# Designing a minibinder against SepF

The target is cell division protein SepF from unclassified Candidatus Altiarchaeales.

Target sequence: MVWKKLIGKAEEEEEEEEIDIEAYLSELDIREGKIIEREDIVYVKAIDISGEDNLEEVKAELNKNNIVVANVKNILSDKLILREIVDKLKNMCAEIGGDLGRISEYKILVVPSGMRIVHRA

Starting binder: GKILRRYKVRRVRINGIEYPPKGTQYLYVDDDDDDDDDDVIIVIEVEPPKGKPKIIIIITDSGIFPLVQEINGEPVPELDPADVEVELEEEEEQ

Folding the sequences together gives this model.
Amino acid sequence: MVWKKLIGKAEEEEEEEEIDIEAYLSELDIREGKIIEREDIVYVKAIDISGEDNLEEVKAELNKNNIVVANVKNILSDKLILREIVDKLKNMCAEIGGDLGRISEYKILVVPSGMRIVHRA
Amino acid sequence: GKILRRYKVRRVRINGIEYPPKGTQYLYVDDDDDDDDDDVIIVIEVEPPKGKPKIIIIITDSGIFPLVQEINGEPVPELDPADVEVELEEEEEQ
């Protein structure tokens, strides 16, 4: 019993293109597969910063051409440590030619080489 | 219990020009006080016209932060963060 044809289907010109990146990636078989590596997509990773080991993680992600949101909430109460960490992030960006900027009270956006944060003139 | 909000990007306009969204990422950042609202950072990559640099829009509770890919070491100077308009549709929460 199939007559229809086009009444509902052909007139459905409203196409909803919704891509849930997280769900999309989770459906892919990533065992050694390069089938869906989106080399034209820049990924964003959150890293909580408490010490030097976390800075190594940030550097590793920047070397992968990923963007990092560095969360410094855990060190806000120690201004000397916070200053040291921020200075090290600045030096890291200067070495690779990246950029960084504060995007909230305790989140610092760190971008890899070849990307710039646009500031209001 | 944590409630995760999902958003659908309906429209991205930059300097009055419509850019089709290419992909959206959601970054949920917990804090230690275990409240009901996670901080969400919305990352929208848009499809640039041919020969134009890649543009990525970062949206936080503090504002909109555009990122521009450098082409030959020169970023596109016409982007003004104040002229970035993003229309989002919040999906139903459960």

Every structure and every verdict on binding here is predicted by computer; none has been measured.

## The binder's loops

The first mutant, E70P/A82V, is far inferior to the starting design by the score, and the complex cannot be modelled with confidence. Binder E70 originally makes a backbone hydrogen bond with target G114 and a salt bridge with target R116, while A82 has no lasting contact. Proline has neither a charge nor a backbone NH, making it the likelier culprit, though neither substitution is tested alone.

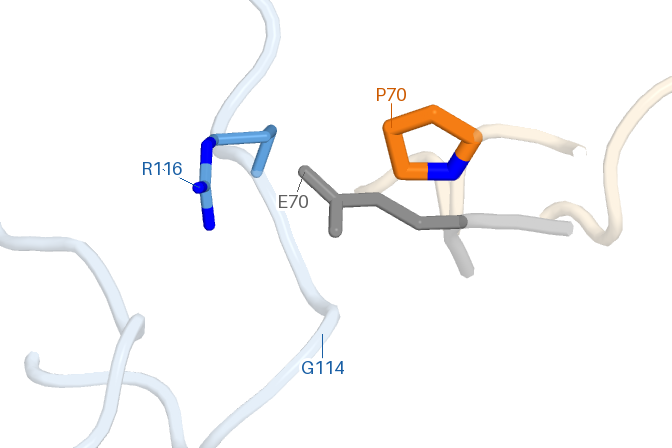
E70P beside target G114 and R116, with the old side chain in gray, the new one in orange and target residues in blue. Only one of the repeated predictions is pictured each time, with dashes for its possible hydrogen bonds; only those that persist from model to model count as bonds in the text.

D32E/D80E also falls far below the start, again without a reliable placement. The two aspartates only graze target K73 and R120, respectively, and glutamate keeps their charge. Such faint contacts do not explain so large a drop.

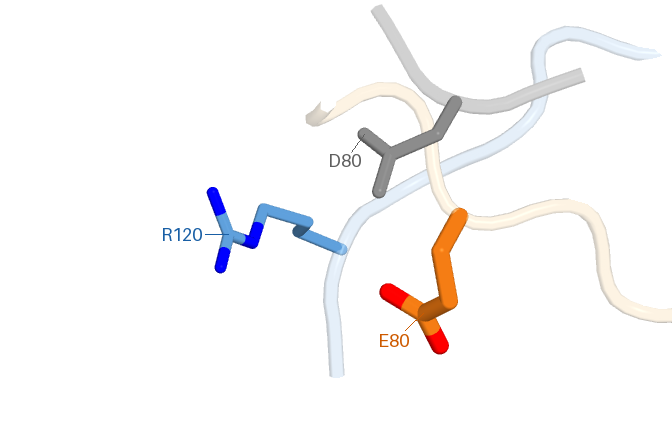
D80E with target R120.

## The target's strands around V44 and R116

Q25N/D32E/I56V is greatly inferior by the score, leaving the binder's position uncertain. At the start, binder Q25 hydrogen-bonds to the backbone of target V42 and V44, and binder I56 rests on target V42 and M115. Both replacements are one carbon smaller and may fall short of these partners, but D32E is present again and could contribute.

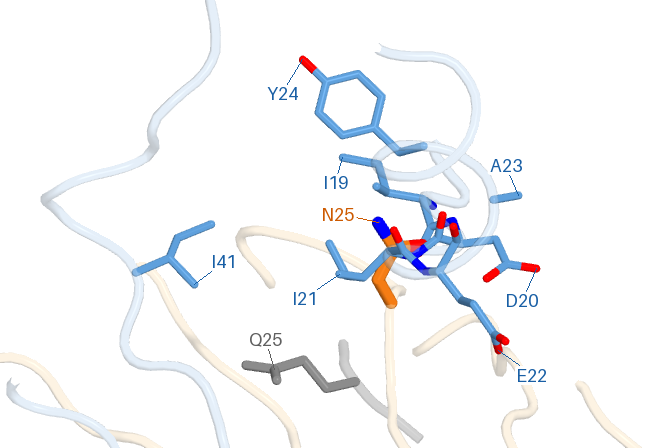
Q25N, laid onto the earlier design's pose, with target residues I19 to Y24 and I41.

R6P/T24L/V68L scores as inferior to the start, and the binder sits differently. Positions 6 and 24 have no lasting target contact before or after. L68 keeps the backbone pairing with target R116 and the contact with target V118. These contacts offer no explanation, although proline could disturb the binder's own first strand.

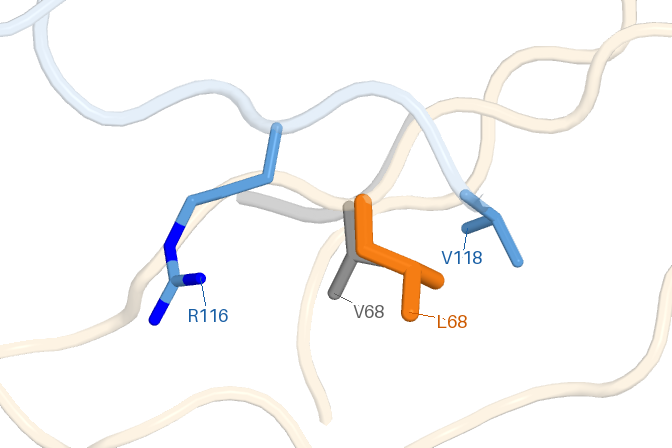
V68L with target R116 and V118, the old binder laid onto the new pose.

For K22S/Q25E/E70K, the score marks a far inferior design with no trustworthy arrangement. The substitutions remove the charges behind two salt bridges, binder K22 to target D40 and binder E70 to target R116, and replace Q25's amide with a group that cannot donate hydrogen bonds. Any of these could matter.

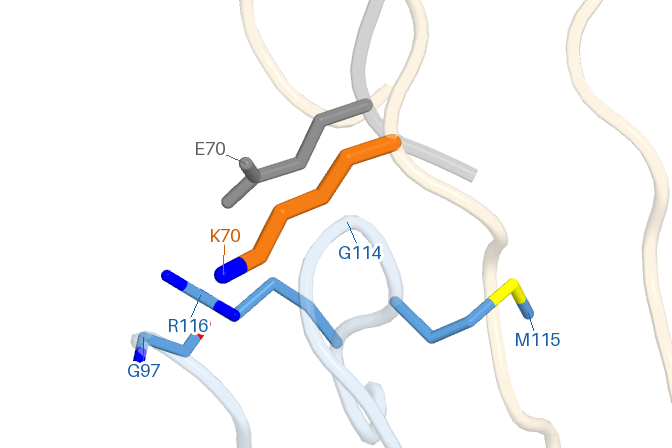
E70K, laid onto the earlier design's pose, with target G97, G114, M115 and R116.

L27W/D80Q is inferior by the score, and its placement is doubtful. Binder L27, on strand 3, originally fits against target V44, K45, A46 and V69, a site that may not accommodate tryptophan. Glutamine also removes the charge from D80, which lies at the fringe of target R120.

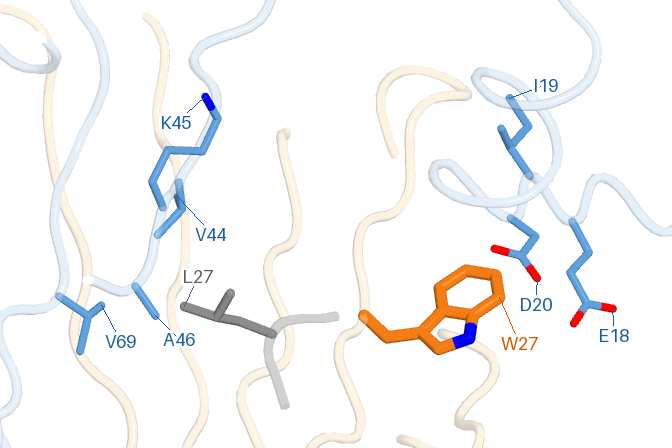
L27W, laid onto the earlier design's pose, with target E18 to D20, V44 to A46 and V69.

L27I/P81V likewise proves inferior to the start. The binder moves, I27 holds none of leucine's contacts, and V81 keeps target V118 but loses R120. Contacts from binder Q25, V29 and L67 to target Y43, K107 and M115, respectively, also vanish. Together with the tryptophan mutant, this suggests that shape matters at 27 as well as hydrophobicity.

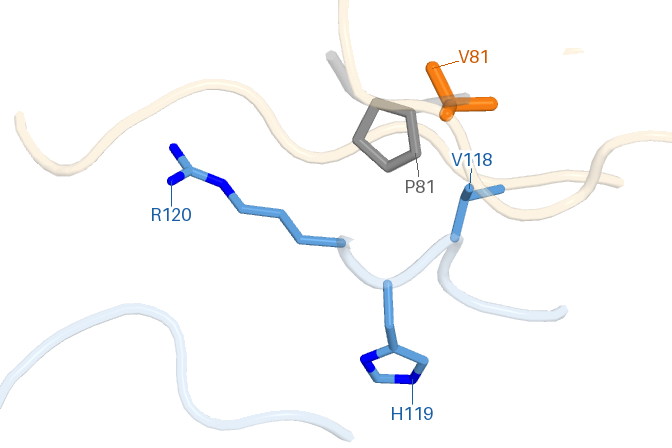
P81V with target V118, H119 and R120.

By the score, K22Q/I56N/S62N is much inferior, and no dependable complex emerges. It gives up the lysine that pairs with target D40, puts a polar amide where isoleucine meets target V42 and M115, and replaces a loop serine that hydrogen-bonds to the backbone of target I103. Burying asparagine against nonpolar side chains is one plausible cost.

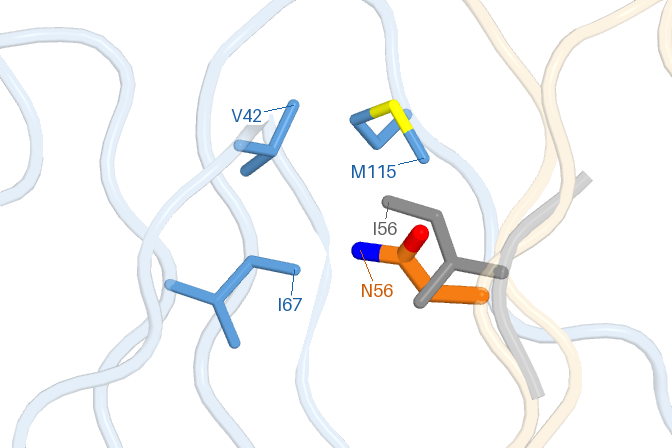
I56N, laid onto the earlier design's pose, with target V42, I67 and M115.

## The target's D40–V42 stretch and hydrophobic face

K8Y/E45Q/L67V is superior by the score and becomes the running best, in an adjusted pose. Binder Q45, on strand 4, keeps glutamate's contact with target I41 and adds hydrogen bonds to the backbone of target D40 and V42. Its amide can donate to backbone carbonyls, which may explain the gain. Binder V67 retains target V111 and M115 but lets go of target I67, L109 and I117, and position 8 makes no steady contact in either form. All three substitutions carry forward, their separate effects unknown.

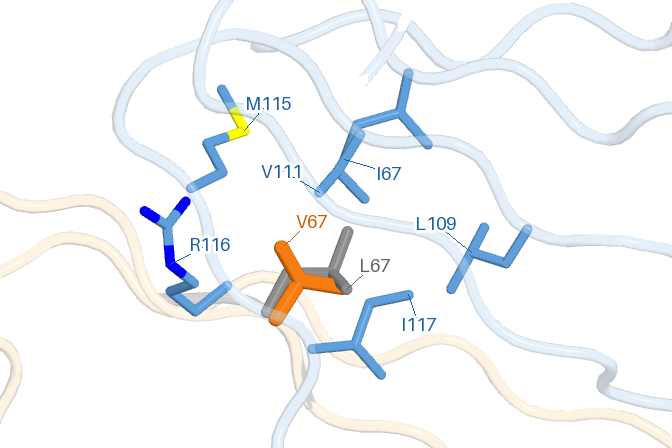
L67V with target I67, L109, V111 and M115 to I117, the old binder laid onto the new pose.

Adding K22I/V29F gives a superior design by the score, which takes over as the running best. Binder K22 by now only brushes target I41, whereas isoleucine settles against it as the binder repositions. F29 keeps valine's contacts with target N71 and K107 and extends to target A46 and V69. Both strand 3 substitutions add nonpolar contact, so either may be responsible.

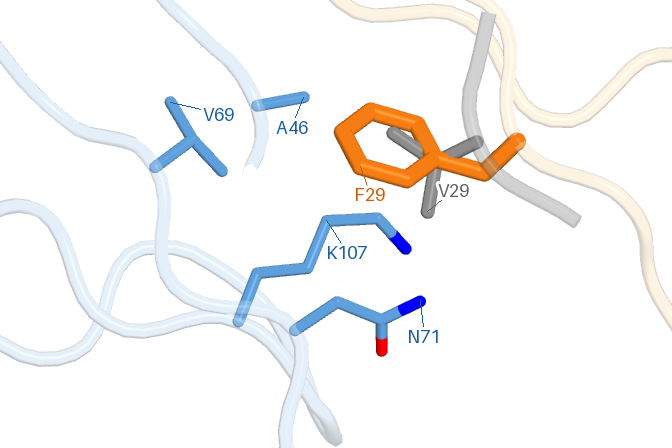
V29F with target A46, V69, N71 and K107, the old binder laid onto the new pose.

R6N/Q25S/V43Y is inferior to the running best by the score. Asparagine loses the salt bridge that binder R6 now makes with target E27. Serine loses Q25's hydrogen bonds to the backbone of target V42 and V44 and its contact with target Y43, presumably for lack of reach. Binder Y43 meets target V44 just as valine does. In the altered pose, binder L27 gains target A46 and binder V67 gains target I67, apparently too little to compensate.

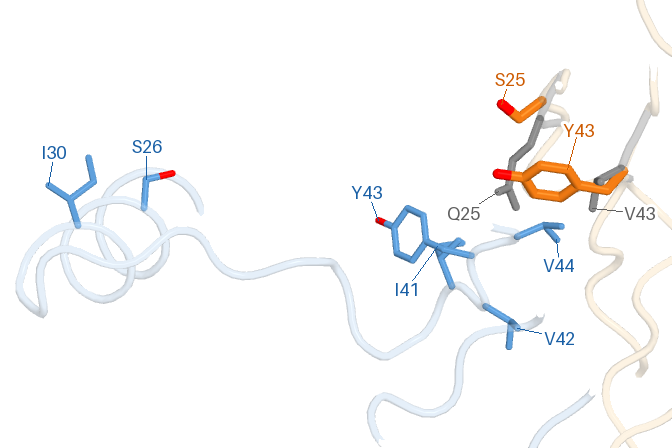
Q25S and V43Y with target S26, I30 and I41 to V44.

## The paired strand and the patch around target N71

With Y26N/V68I/E93I, the design is superior by the score, and all three substitutions enter the running best. Positions 26 and 93 have no lasting target contact, and I68 keeps valine's backbone pairing with target R116 and contact with target V118. The binder moves, with Q25 leaving target Y43 and L27 leaving target V69. The contacts do not account for the gain. Isoleucine, like valine, is β-branched and favors strands more than the leucine tried earlier, but neither substitution at 68 is isolated.

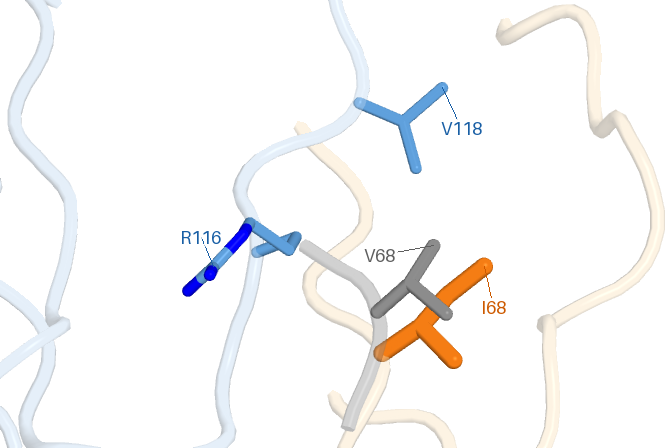
V68I with target R116 and V118.

I22L/F29M/E87L comes out inferior by the score, with the binder displaced. M29 reaches the same target residues as phenylalanine, but L22 loses target I41, and L87 loses glutamate's contact with target K5. Those losses may be the cause, or flexible methionine may fill the patch less well than a ring.

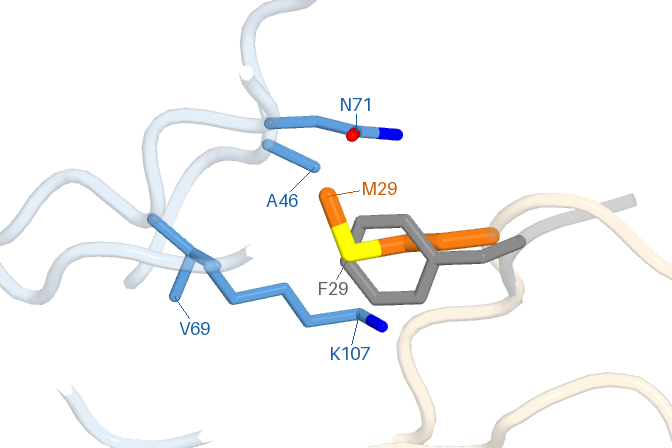
F29M with target A46, V69, N71 and K107, the old binder laid onto the new pose.

F29Q/I64L/V67A is far inferior to the running best. Binder Q29 hydrogen-bonds to target N71 and still touches A46, but releases V69 and K107. Binder A67 loses target V111, and L64 loses isoleucine's faint contact with target L6 to G8. As the pose changes, binder Q25 and E70 regain contact with target Y43 and R116, while binder K54 loses its hydrogen bond to target D40 and Q69 leaves target M115. The new hydrogen bond seems a poor trade for the nonpolar surface lost.

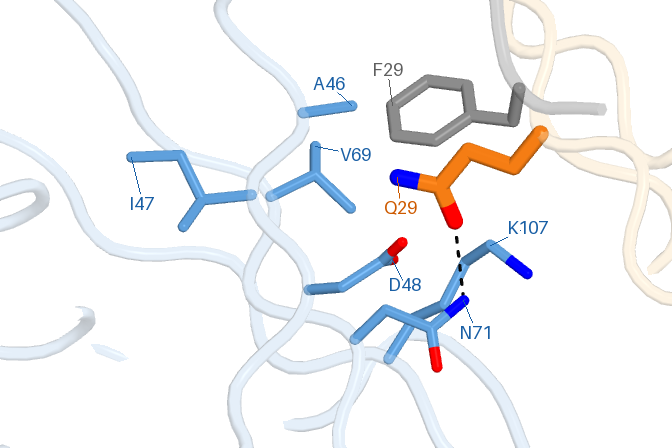
F29Q with target A46 to D48, V69, N71 and K107.

E74K/Q94N is about level by the score, so the running best stands. Neither loop position engages the target before or after, consistent with the neutral result. Elsewhere, binder R6 comes near the like-charged target R31 without evident cost.

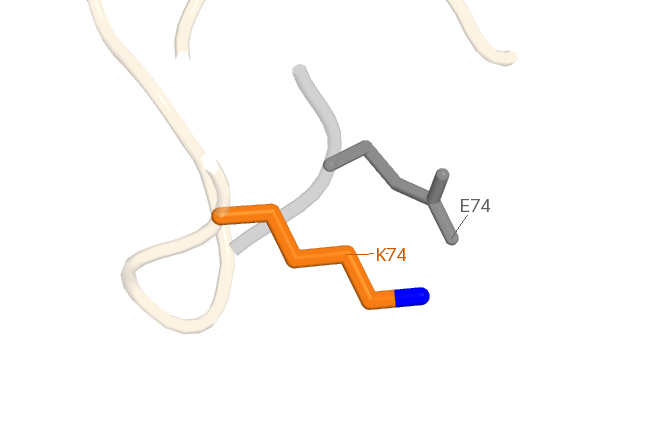
E74K, with no target residue close enough to be drawn.

The score rates F29H/Q45F/V86I far inferior. Binder H29 trades the whole phenylalanine patch for a hydrogen bond to target N71. F45 touches target V42, but its side chain cannot make glutamine's hydrogen bonds, and I86 loses the backbone pairing with target L6. In the resulting pose, binder K54 releases target D40, and binder D30 approaches the like-charged target D48. The mutant appears to put polarity where nonpolar contact is favored, and the reverse.

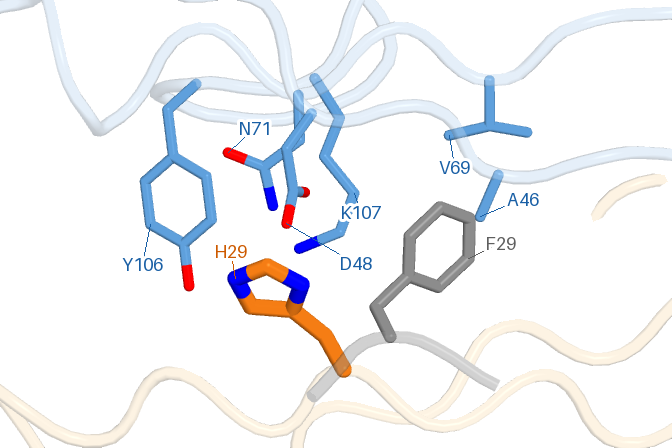
F29H with target A46, D48, V69, N71, Y106 and K107.

## The binder's strands over target V42 and I103

I56K/F65M/A82Q is heavily inferior by the score. Binder K56 hydrogen-bonds to the backbone of target V42 but loses isoleucine's contact with target I67. Binder M65 keeps target I103 and adds I117, and Q82 moves from the fringe of target G8 and K9 to R120. With the binder reseated, Q45 and T60 lose their hydrogen bonds to the backbone of target V42 and I103. A charge at this nonpolar site is a plausible cause, though valine and asparagine at 56 also appear only in far inferior mutants, so isoleucine's size and shape may matter too.

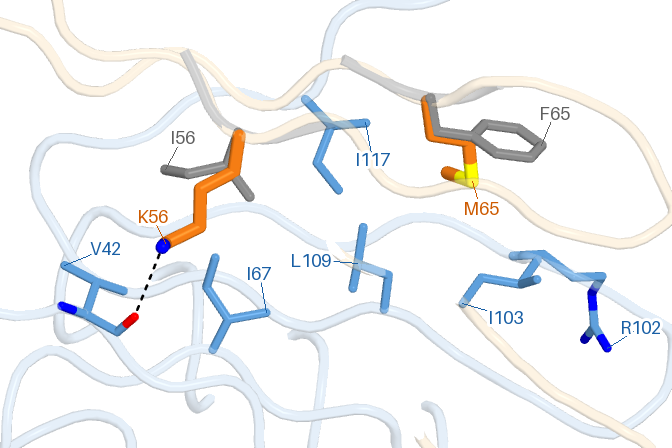
F65M and I56K with target V42, I67, R102, I103, L109 and I117, the old binder laid onto the new pose.

## What the target wants

The overall best carries K8Y/K22I/Y26N/V29F/E45Q/L67V/V68I/E93I. It is far superior to the start by the score, and its interface is predicted with confidence.

Final binder: GKILRRYYVRRVRINGIEYPPIGTQNLYFDDDDDDDDDDVIIVIQVEPPKGKPKIIIIITDSGIFPVIQEINGEPVPELDPADVEVELEEEEIQ

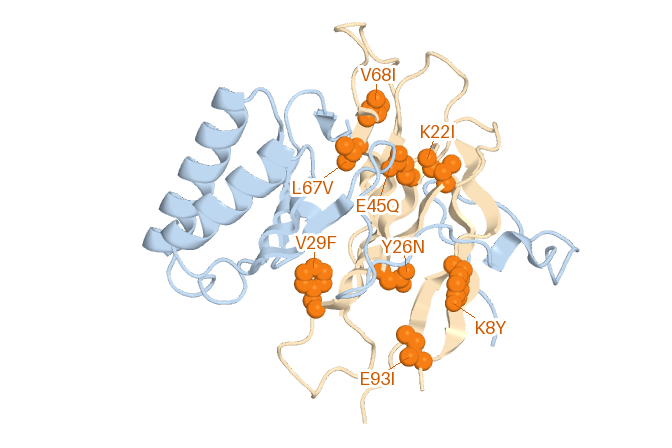
The final complex, with the target in pale blue, the binder in pale orange and side chains that differ from the start as orange spheres.

The predictions favor a binder that pairs backbone with the target and covers its hydrophobic face. Binder P66, I68 and E70 pair with target V118, R116 and G114, and binder V84 and V86 with target G8 and L6. A β-branched side chain appears to suit position 68.

On the hydrophobic face, they favor binder I22 against target I41, L27 against V44, F29 across A46, V69, N71 and K107, I56 against V42 and I67, and V67 against V111 and M115. Binder I58 and F65 extend the cover to target L109 and I103. The polar anchors are binder Q25, Q45, K54 and T60, whose side chains reach the target backbone, and D39, which forms a salt bridge with target K107.

The predictions argue against polar residues at binder positions 29 and 56, shorter or acidic ones at 25, an aromatic at 45, alanine at 67, and proline or lysine at 70. Even close hydrophobic swaps at 22 and 27 lose contacts. Because every mutant combines substitutions, each of these preferences remains an inference.